The target was a bacterial type II toxin-antitoxin system toxin of the RelE/ParE family.

Target sequence: MKLVIVPPALAELQDAADHYALQGGIKLGADFVAEFERVANLLLTIPQLGSPAHGARRYFMSKFPYCVIYQVIPDEVRILAVAHQRRRPGYWRGRNTKI

Starting antibody Fv, numbered sequentially along each chain: VH: QVQLPESGPRLVKPSETLSLTCSVSGEKIDPVLESFTWIRQHPGKGLEWIGNIKRYEDTNYSPSLKTRLTISIDTSKNQFYLRLNSATAADTAVYYCARAEVIFLPGGGNNYEMDVWGQGTTVTVSS VL: DIVMTQSPLSLPVTPGEPASISCRSSQSLLNSNGNTYLDWYLQKPGQSPQLLIYLVSNRFSGVPDRFSGSGSGTYFTLKISRVEAEDVGVYYCMQSLQTPRTFGQGTKVEIK

Structure prediction before any mutation:
């Protein structure tokens, strides 16, 4: 089982971490990345942990107002979005692999 | 395809600073999940890990080189750098840069695999 | 520093025959997360090193299945089930458990 982050999701992760680094200093940006890594590792352990969301699954980050949108396919957890909770649900449609 | 050409002076005089650049092509540096590594290989010898850097300037240095060593990154130029002060003949080697993408592991403990290497650049420290 | 010791240092081989390289670490490479941080690299003549095996036994993308890794704790083995001419070069084990990362001395594999 491996983890794959699609390019739009990687850009969202980077933008969020940079936002926190500008707002609260470099450590806060690093804390955001560390929280994402914790969630990614958790989803590799328990891929079904998130709830269904618009053809994918969703798991809320505990320390930041973001969720991780992901898809489980054979041998892979695919991260489709790192989404602020105020973004319109389902904006990530079109990033998932149709099955 | 990601490529990591190394560049810098091929000859460095003793006591001077050895300075190398790794230029990244085929991707933008600094997804928050990559690290960049310098490795060297002395003539007729094996590989020696020098150090790495990732975003937010998190550096790790070989203890034997730490007092002379600086690794830095410039995301706007898509480059990362090696600076080794007070060069001696013992610093003569082929220098490689490498990229590592994180591999996420169940239960934590991420792994960074050096999956892309530069072609290497030879640096000679001699009078 | 964790010292990595390879054996043999030179391994002449005949194409089509198996080859085996061992690697020992001065301390366990097992992390508390249950993973063992031992990788294998190949440096072909005139080339940069390339990743073959990570975390003891995982083949990197594009690596032929004739390469296999095994081991635990402080003793590890890389096997080539049927050596091909393109497999010549110097093989290095590396630990990634702690800083500094350290390599073995290398095993030169060449056709006899």
């Amino acid at each position: 089982m491996k983890l794959v982050i699609v390019p739009p999701a990687l850009a969202e992760l980077q933008d969020a971490a940079d936002h926190y680094a500008l707002q609260g200093g470099i450590k806060l940006g690093a804390d955001f990345v560390a929280e994402f890594e914790r969630v990614a590792n958790l989803l590799l352990t328990i891929p079904q942990l998130g709830s269904p969301a618009h053809g994918a699954r969703r798991y809320f980050m505990s320390k930041f107002p973001y969720c991780v949108i992901y898809q489980v396919i054979p041998d892979e957890v695919r991260i489709l979005a790192v989404a602020h909770q105020r973004r319109r649900p389902g904006y990530w449609r079109g990033r998932n692999t149709k099955i | 395809q990601v490529q990591l050409p190394e560049s810098g002076p091929r000859l460095v005089k003793p006591s001077e600073t050895l300075s190398l650049t790794c230029s990244v092509s085929g991707e933008k540096i600094d997804p928050v999940l990559e690290s960049f590594t310098w490795i060297r290989q002395h003539p007729g010898k094996g590989l020696e890990w020098i150090g790495n850097i990732k975003r937010y300037e998190d550096t790790n240095y070989s203890p034997s080189l730490k007092t002379r060593l600086t690794i830095s990154i410039d995301t706007s130029k898509n480059q990362f750098y090696l600076r080794l002060n007070s060069a001696t003949a013992a610093d003569t080697a082929v220098y490689y840069c490498a990229r590592a993408e994180v591999i996420f592991l169940p239960g934590g403990g991420n792994n960074y695999e050096m999956d892309v290497w530069g072609q290497g650049t030879t640096v000679t420290v001699s009078s | 520093d964790i010292v990595m010791t390879q054996s043999p240092l030179s391994l002449p081989v005949t194409p089509g025959e198996p080859a085996s390289i061992s690697c020992r670490s001065s301390q366990s490479l097992l992390n508390s997360n249950g993973n063992t941080y031992l990788d294998w690299y190949l440096q072909k003549p005139g080339q940069s090193p390339q990743l073959l095996i990570y975390l003891v036994s995982n083949r990197f993308s594009g690596v032929p299945d004739r390469f296999s890794g095994s081991g635990s704790g402080t003793y590890f083995t890389l096997k080539i089930s049927r050596v091909e001419a393109e497999d010549v070069g110097v093989y290095y084990c590396m630990q990634s458990l702690q800083t500094p990362r350290t390599f073995g001395q290398g095993t030169k594999v060449e056709i006899k």

All structures here were computed rather than measured, and each mutation's effect was inferred from how its predicted interface was rated.

Round 1 was heavy-chain Asp30→Ile in CDR-H1, where the aspartate only grazed target Gln14. The mutant ranked higher and became the template. Ile30 lay against target Leu10, and heavy-chain Val32 gained a backbone hydrogen bond to target Gln14. An exposed leucine on a helix probably made a better partner for a hydrophobic side chain than for a carboxylate.

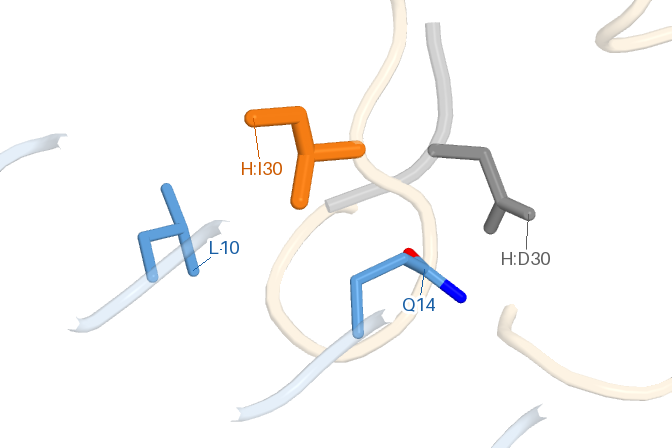
Heavy-chain Asp30→Ile near target Leu10 and Gln14, with the old side chain gray, the new one orange and target residues blue. Throughout, dashed lines are the polar contacts of just the one model drawn; a bond that most other predictions lack is treated as absent in the text.

Round 2 tried heavy-chain Pro106→Glu in CDR-H3, replacing a ring that rested on target Leu44. Predicted binding was essentially unchanged, and the proline stayed. Glu106 also leaned on Leu44, so its methylene groups may have stood in for the ring in this background.

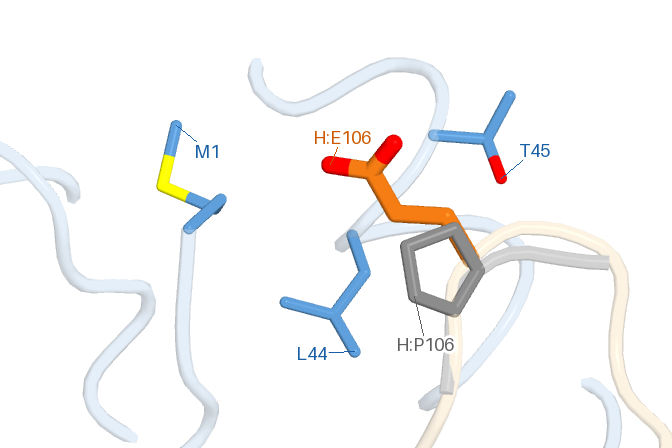
Heavy-chain Pro106→Glu with target Met1, Leu44 and Thr45.

Round 3 made heavy-chain Asn111→Gln, at a CDR-H3 position with no consistent target contact. Predicted binding improved, and Gln111 joined the template. The glutamine made no lasting contact either, so the contacts did not explain the gain, though an indirect effect on loop shape was possible.

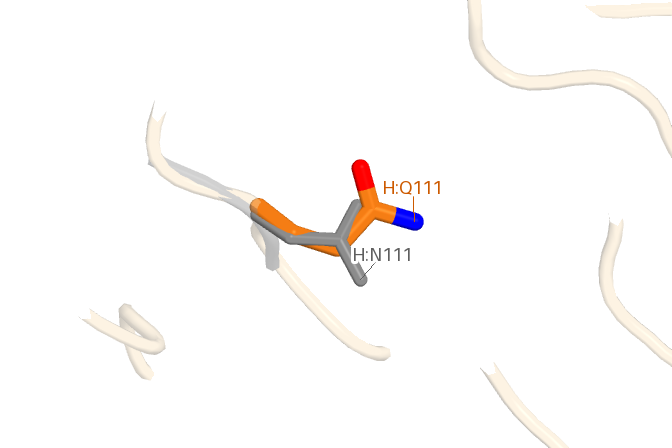
Heavy-chain Asn111→Gln, with no target residue near enough to draw.

Round 4 brought heavy-chain Tyr56→Val in CDR-H2. The tyrosine covered target Ala17, Ala21, Gly29 and Ala30, and hydrogen-bonded to Asp18 and to the backbone of Ala17 and Asp18. This design ranked lower and was dropped. Val56 had no stable contact, although heavy-chain Glu57 now met target Ile26 and Ala30. Small helical residues leave room for a broad ring, and valine was probably too short to fill it.

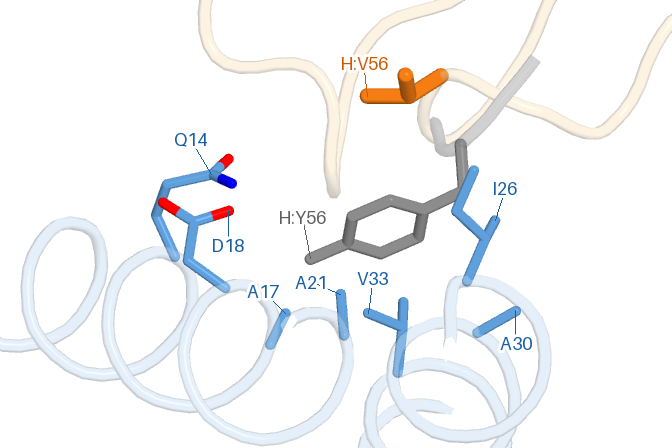
Heavy-chain Tyr56→Val with target Ala17, Asp18, Ala21, Ala30 and their neighbors.

Round 5 tested heavy-chain Pro106→Asp. In the current template, the proline sat on target Leu44 and also made a backbone hydrogen bond to Thr45. Predicted binding was reduced, so the template stood. Asp106 merely brushed those residues, and new contacts from heavy-chain Leu33 to target Ile5 and heavy-chain Asn110 to target Glu37 did not compensate. Aspartate offers less nonpolar surface than proline or glutamate, which may have mattered beside a leucine.

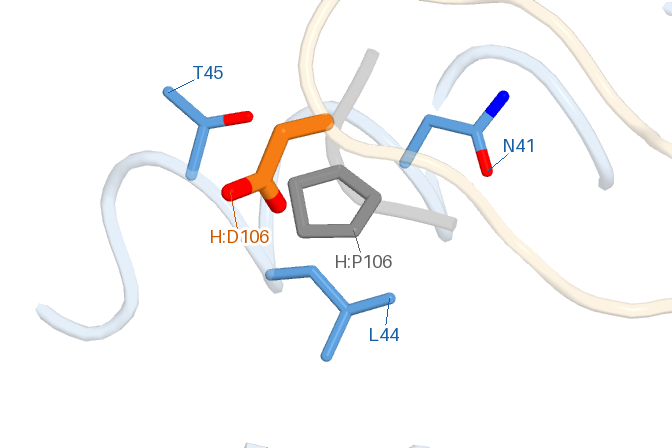
Heavy-chain Pro106→Asp with target Asn41, Leu44 and Thr45.

In round 6, heavy-chain Phe104→Leu replaced a CDR-H3 ring nestled between target strand residues Leu3 and Ile5 and helix residues Phe36, Glu37 and Ala40. The mutant ranked lower and was discarded. Leu104 kept only Leu3 and Glu37, the loop's backbone hydrogen bonds rearranged, and heavy-chain Leu33 lost target Leu13. Hydrophobicity alone was apparently insufficient, and the site seemed to need the ring's size and shape.

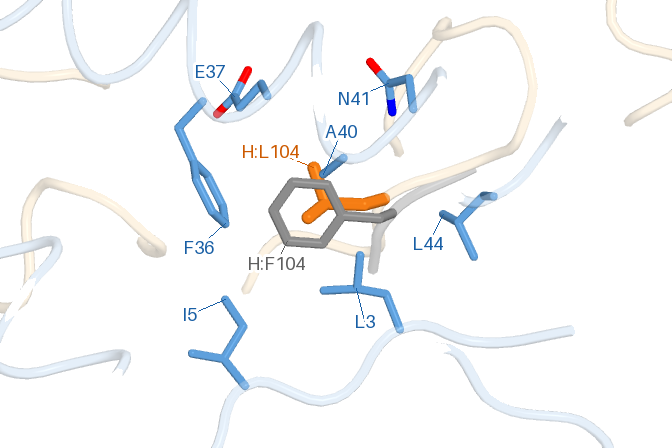
Heavy-chain Phe104→Leu with target Leu3, Ile5, Phe36, Glu37, Ala40 and nearby residues.

Round 7 introduced heavy-chain Gly108→Tyr, where the CDR-H3 glycine had only fleeting contact with target Asn41. Predicted binding fell, and glycine was retained. Tyr108 made a backbone hydrogen bond to Asn41, while the bond to target Thr45 moved from heavy-chain Pro106 to Gly107. Heavy-chain Pro31 also reached target Gln14. The ring itself found no partner, and losing glycine's conformational freedom may have shifted the loop.

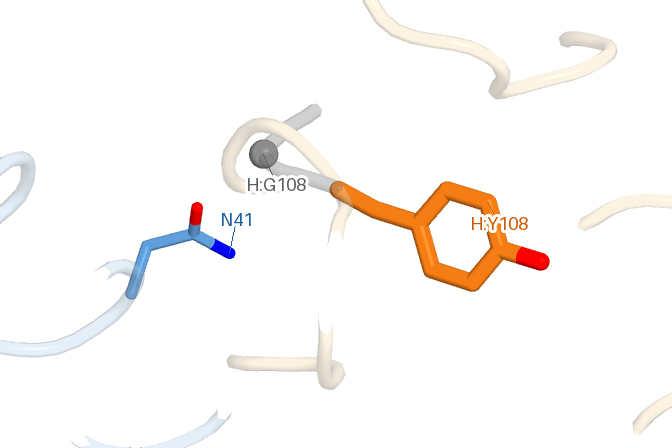
Heavy-chain Gly108→Tyr beside target Asn41.

Round 8 was heavy-chain Tyr56→Glu, removing the ring from the target's alanine and glycine patch next to Asp18. It ranked below the template and was set aside. Glu56 only skimmed target Ile26, which heavy-chain Glu57 now contacted. A carboxylate was probably a poor match for a nonpolar surface bordered by another acid.

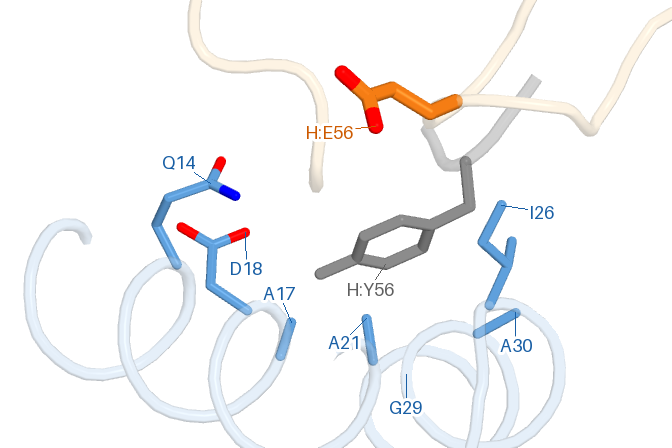
Heavy-chain Tyr56→Glu with target Ala17, Asp18, Ala21, Ile26 and surrounding residues.

Round 9 tried heavy-chain Pro106→Asn at the contact with target Leu44 and Thr45. Predicted binding was greatly reduced, and the mutation was not kept. Asn106 made only glancing contact with target Met1 and Leu44 and lost the Thr45 hydrogen bond, while heavy-chain Asn110 engaged target Glu37. Since asparagine is neutral, charge alone was unlikely to explain the trouble here. Losing proline's nonpolar ring and backbone restraint fitted better.

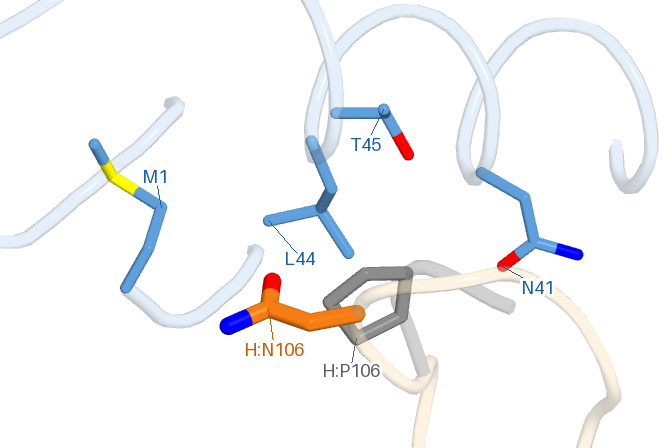
Heavy-chain Pro106→Asn with target Met1, Asn41, Leu44 and Thr45.

With heavy-chain Tyr56→Ala, round 10 cut the side chain spanning target Ala17, Ala21, Gly29 and Ala30 down to a methyl group. The design ranked lower, leaving the template as it was. Ala56 made no persistent contact, and nothing was gained elsewhere. As with valine, a small nonpolar residue apparently could not reach the surface.

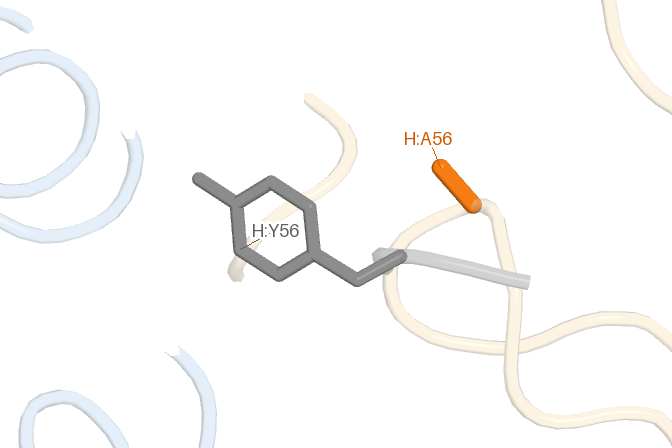
Heavy-chain Tyr56→Ala, with the old binder laid onto the new pose and no target residue close enough to show.

Round 11 made heavy-chain Leu105→Trp in CDR-H3, where the leucine lightly touched target Asn41 and Leu44. Predicted binding was reduced, so leucine remained. Trp105 formed a backbone hydrogen bond to Asn41, and the Thr45 bond again passed from heavy-chain Pro106 to Gly107. Heavy-chain Pro31 and Asn110 picked up target Gln14 and Glu37, respectively. The indole gained no packing of its own, so its bulk may simply have displaced the loop.

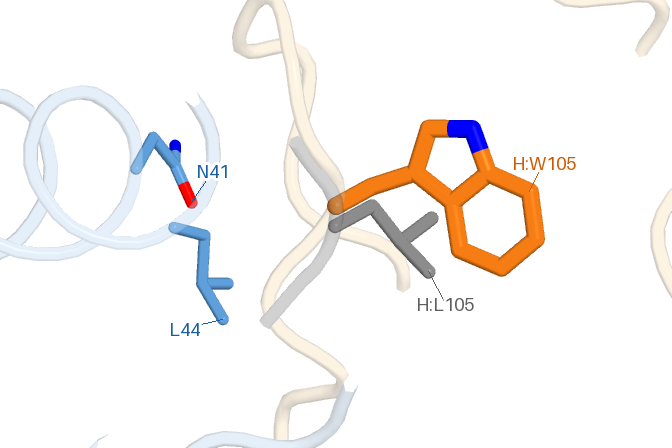
Heavy-chain Leu105→Trp with target Asn41 and Leu44.

Round 12 tested heavy-chain Gly108→Ala, adding a methyl group to the residue that skirted target Asn41. This mutant ranked lower and was not carried forward. Like tyrosine, alanine made a backbone hydrogen bond to Asn41, and the Thr45 bond moved to heavy-chain Gly107. Heavy-chain Asn110 met target Glu37, while heavy-chain Leu33 lost target Leu13. Similar results from small and large side chains suggested that the loop depended on glycine's backbone freedom.

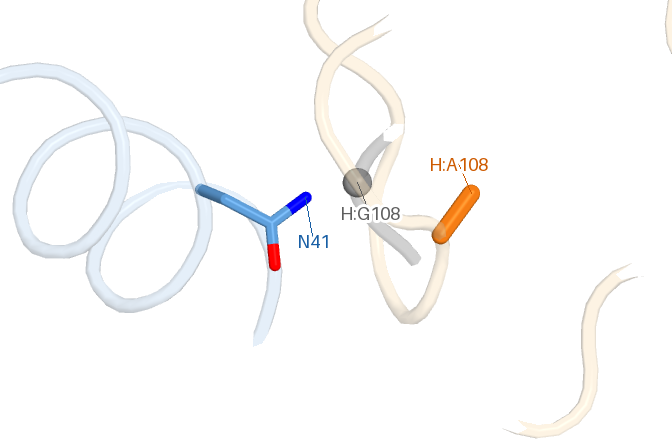
Heavy-chain Gly108→Ala beside target Asn41.

In round 13, heavy-chain Tyr56→Phe removed just the hydroxyl from the residue that hydrogen-bonded around target Ala17 and Asp18. It ranked about level with the template, which kept its tyrosine. Phe56 lost those bonds but still covered Ala17, Ala21, Gly29 and Ala30, and added Ile26. Heavy-chain Leu105 gained a backbone hydrogen bond to target Asn41. The ring therefore seemed to supply most of this position's value.

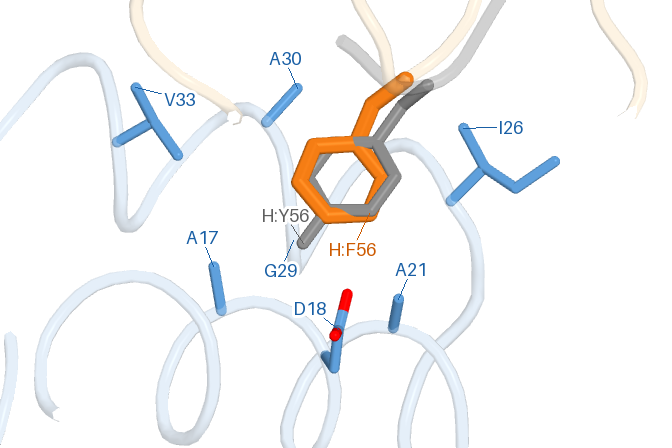
Heavy-chain Tyr56→Phe with target Ala17, Asp18, Ala21, Ile26, Gly29, Ala30 and Val33.

Round 14 was heavy-chain Leu33→Tyr in CDR-H1, where the leucine lay against target Leu10 and Leu13. The mutant ranked higher and became the new template. Tyr33 kept Leu10 and traded Leu13 for Ile5. The longer aromatic side chain probably bridged helix and strand better, extending the hydrophobic patch that heavy-chain Phe104 also used.

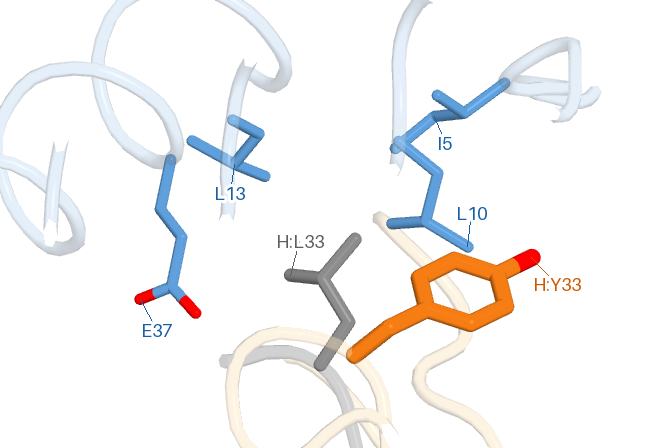
Heavy-chain Leu33→Tyr with target Ile5, Leu10, Leu13 and Glu37.

Round 15 repeated heavy-chain Pro106→Glu, now with Gln111 and Tyr33 in the template and the proline contacting both target Leu44 and Thr45. Predicted binding dropped sharply, and the proline was kept. Glu106 still rested on Leu44 but lacked the Thr45 hydrogen bond, and heavy-chain Asn110 engaged target Glu37. The proline had not made that Thr45 bond in round 2, so there may have been more to lose this time.

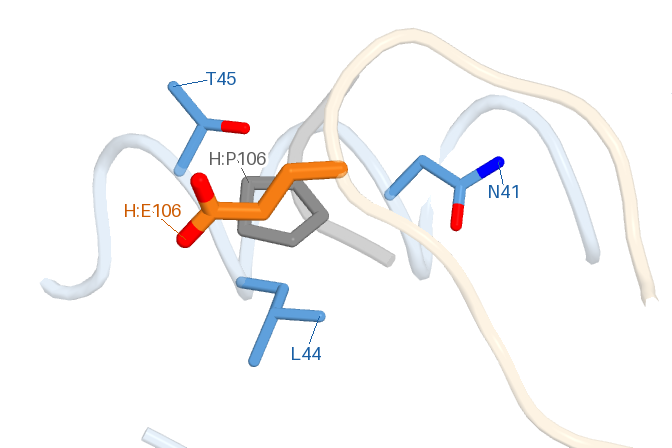
Heavy-chain Pro106→Glu with target Asn41, Leu44 and Thr45.

Round 16 tried heavy-chain Tyr56→Arg, placing a positive charge where the ring covered the target's small residues beside Asp18. The design ranked far lower and was dropped. Arg56 formed a salt bridge with Asp18 but lost the packing against Ala17, Ala21, Gly29 and Ala30. An ion pair, which has to compete with water, apparently could not replace that nonpolar contact.

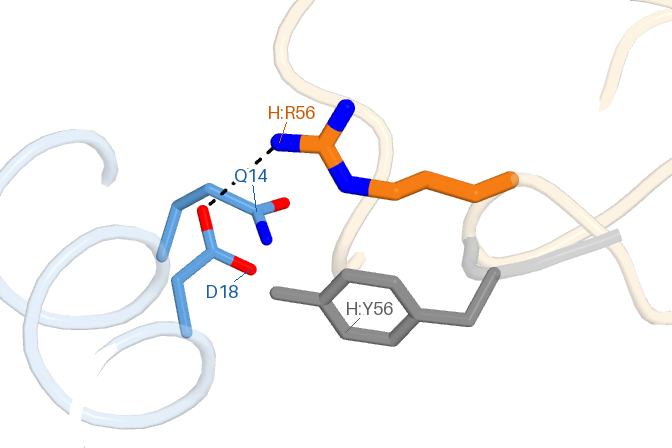
Heavy-chain Tyr56→Arg near target Gln14 and Asp18, with the old binder laid onto the new pose.

The best design came from round 14 and carried heavy-chain Asp30→Ile, Leu33→Tyr and Asn111→Gln. It ranked far above the start, with a confidently predicted interface.

Final sequence: VH: QVQLPESGPRLVKPSETLSLTCSVSGEKIIPVYESFTWIRQHPGKGLEWIGNIKRYEDTNYSPSLKTRLTISIDTSKNQFYLRLNSATAADTAVYYCARAEVIFLPGGGNQYEMDVWGQGTTVTVSS VL: DIVMTQSPLSLPVTPGEPASISCRSSQSLLNSNGNTYLDWYLQKPGQSPQLLIYLVSNRFSGVPDRFSGSGSGTYFTLKISRVEAEDVGVYYCMQSLQTPRTFGQGTKVEIK

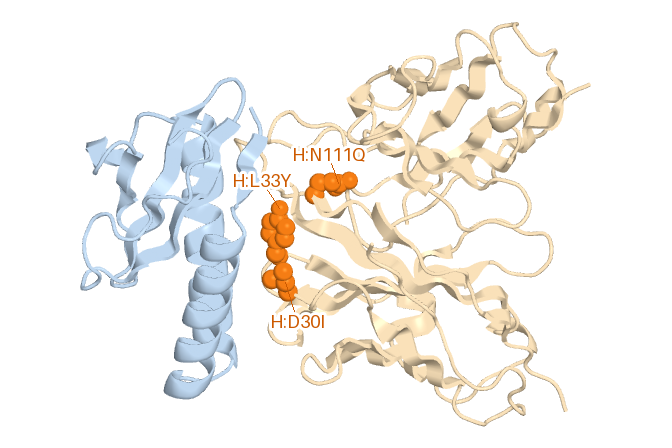
The whole final complex, with the target pale blue, the binder pale orange and side chains that differ from the start as orange spheres.

For this target, the predictions favored nonpolar side chains fitted to its hydrophobic patches, with the heavy chain carrying the interface. They favored an aromatic ring at heavy-chain position 56 over target Ala17, Ala21, Gly29 and Ala30, with the hydroxyl optional, and heavy-chain Phe104 between the strand and helix. Heavy-chain Ile30 and Tyr33 suited the surface around target Leu10 and Ile5. Heavy-chain Val32, against target Leu13, Gln14 and Val33, and heavy-chain Arg55, salt-bridged to target Glu37, also took part but were never varied.

In CDR-H3, the predictions favored Pro106 against target Leu44 and Thr45, flexible Gly108 and, for unexplained reasons, Gln111. They disfavored small or charged residues at heavy-chain position 56, leucine at 104, tryptophan at 105, polar replacements at 106 once the Thr45 bond had formed, and added side chains at 108. New hydrogen bonds or salt bridges did not make up for lost packing in these models.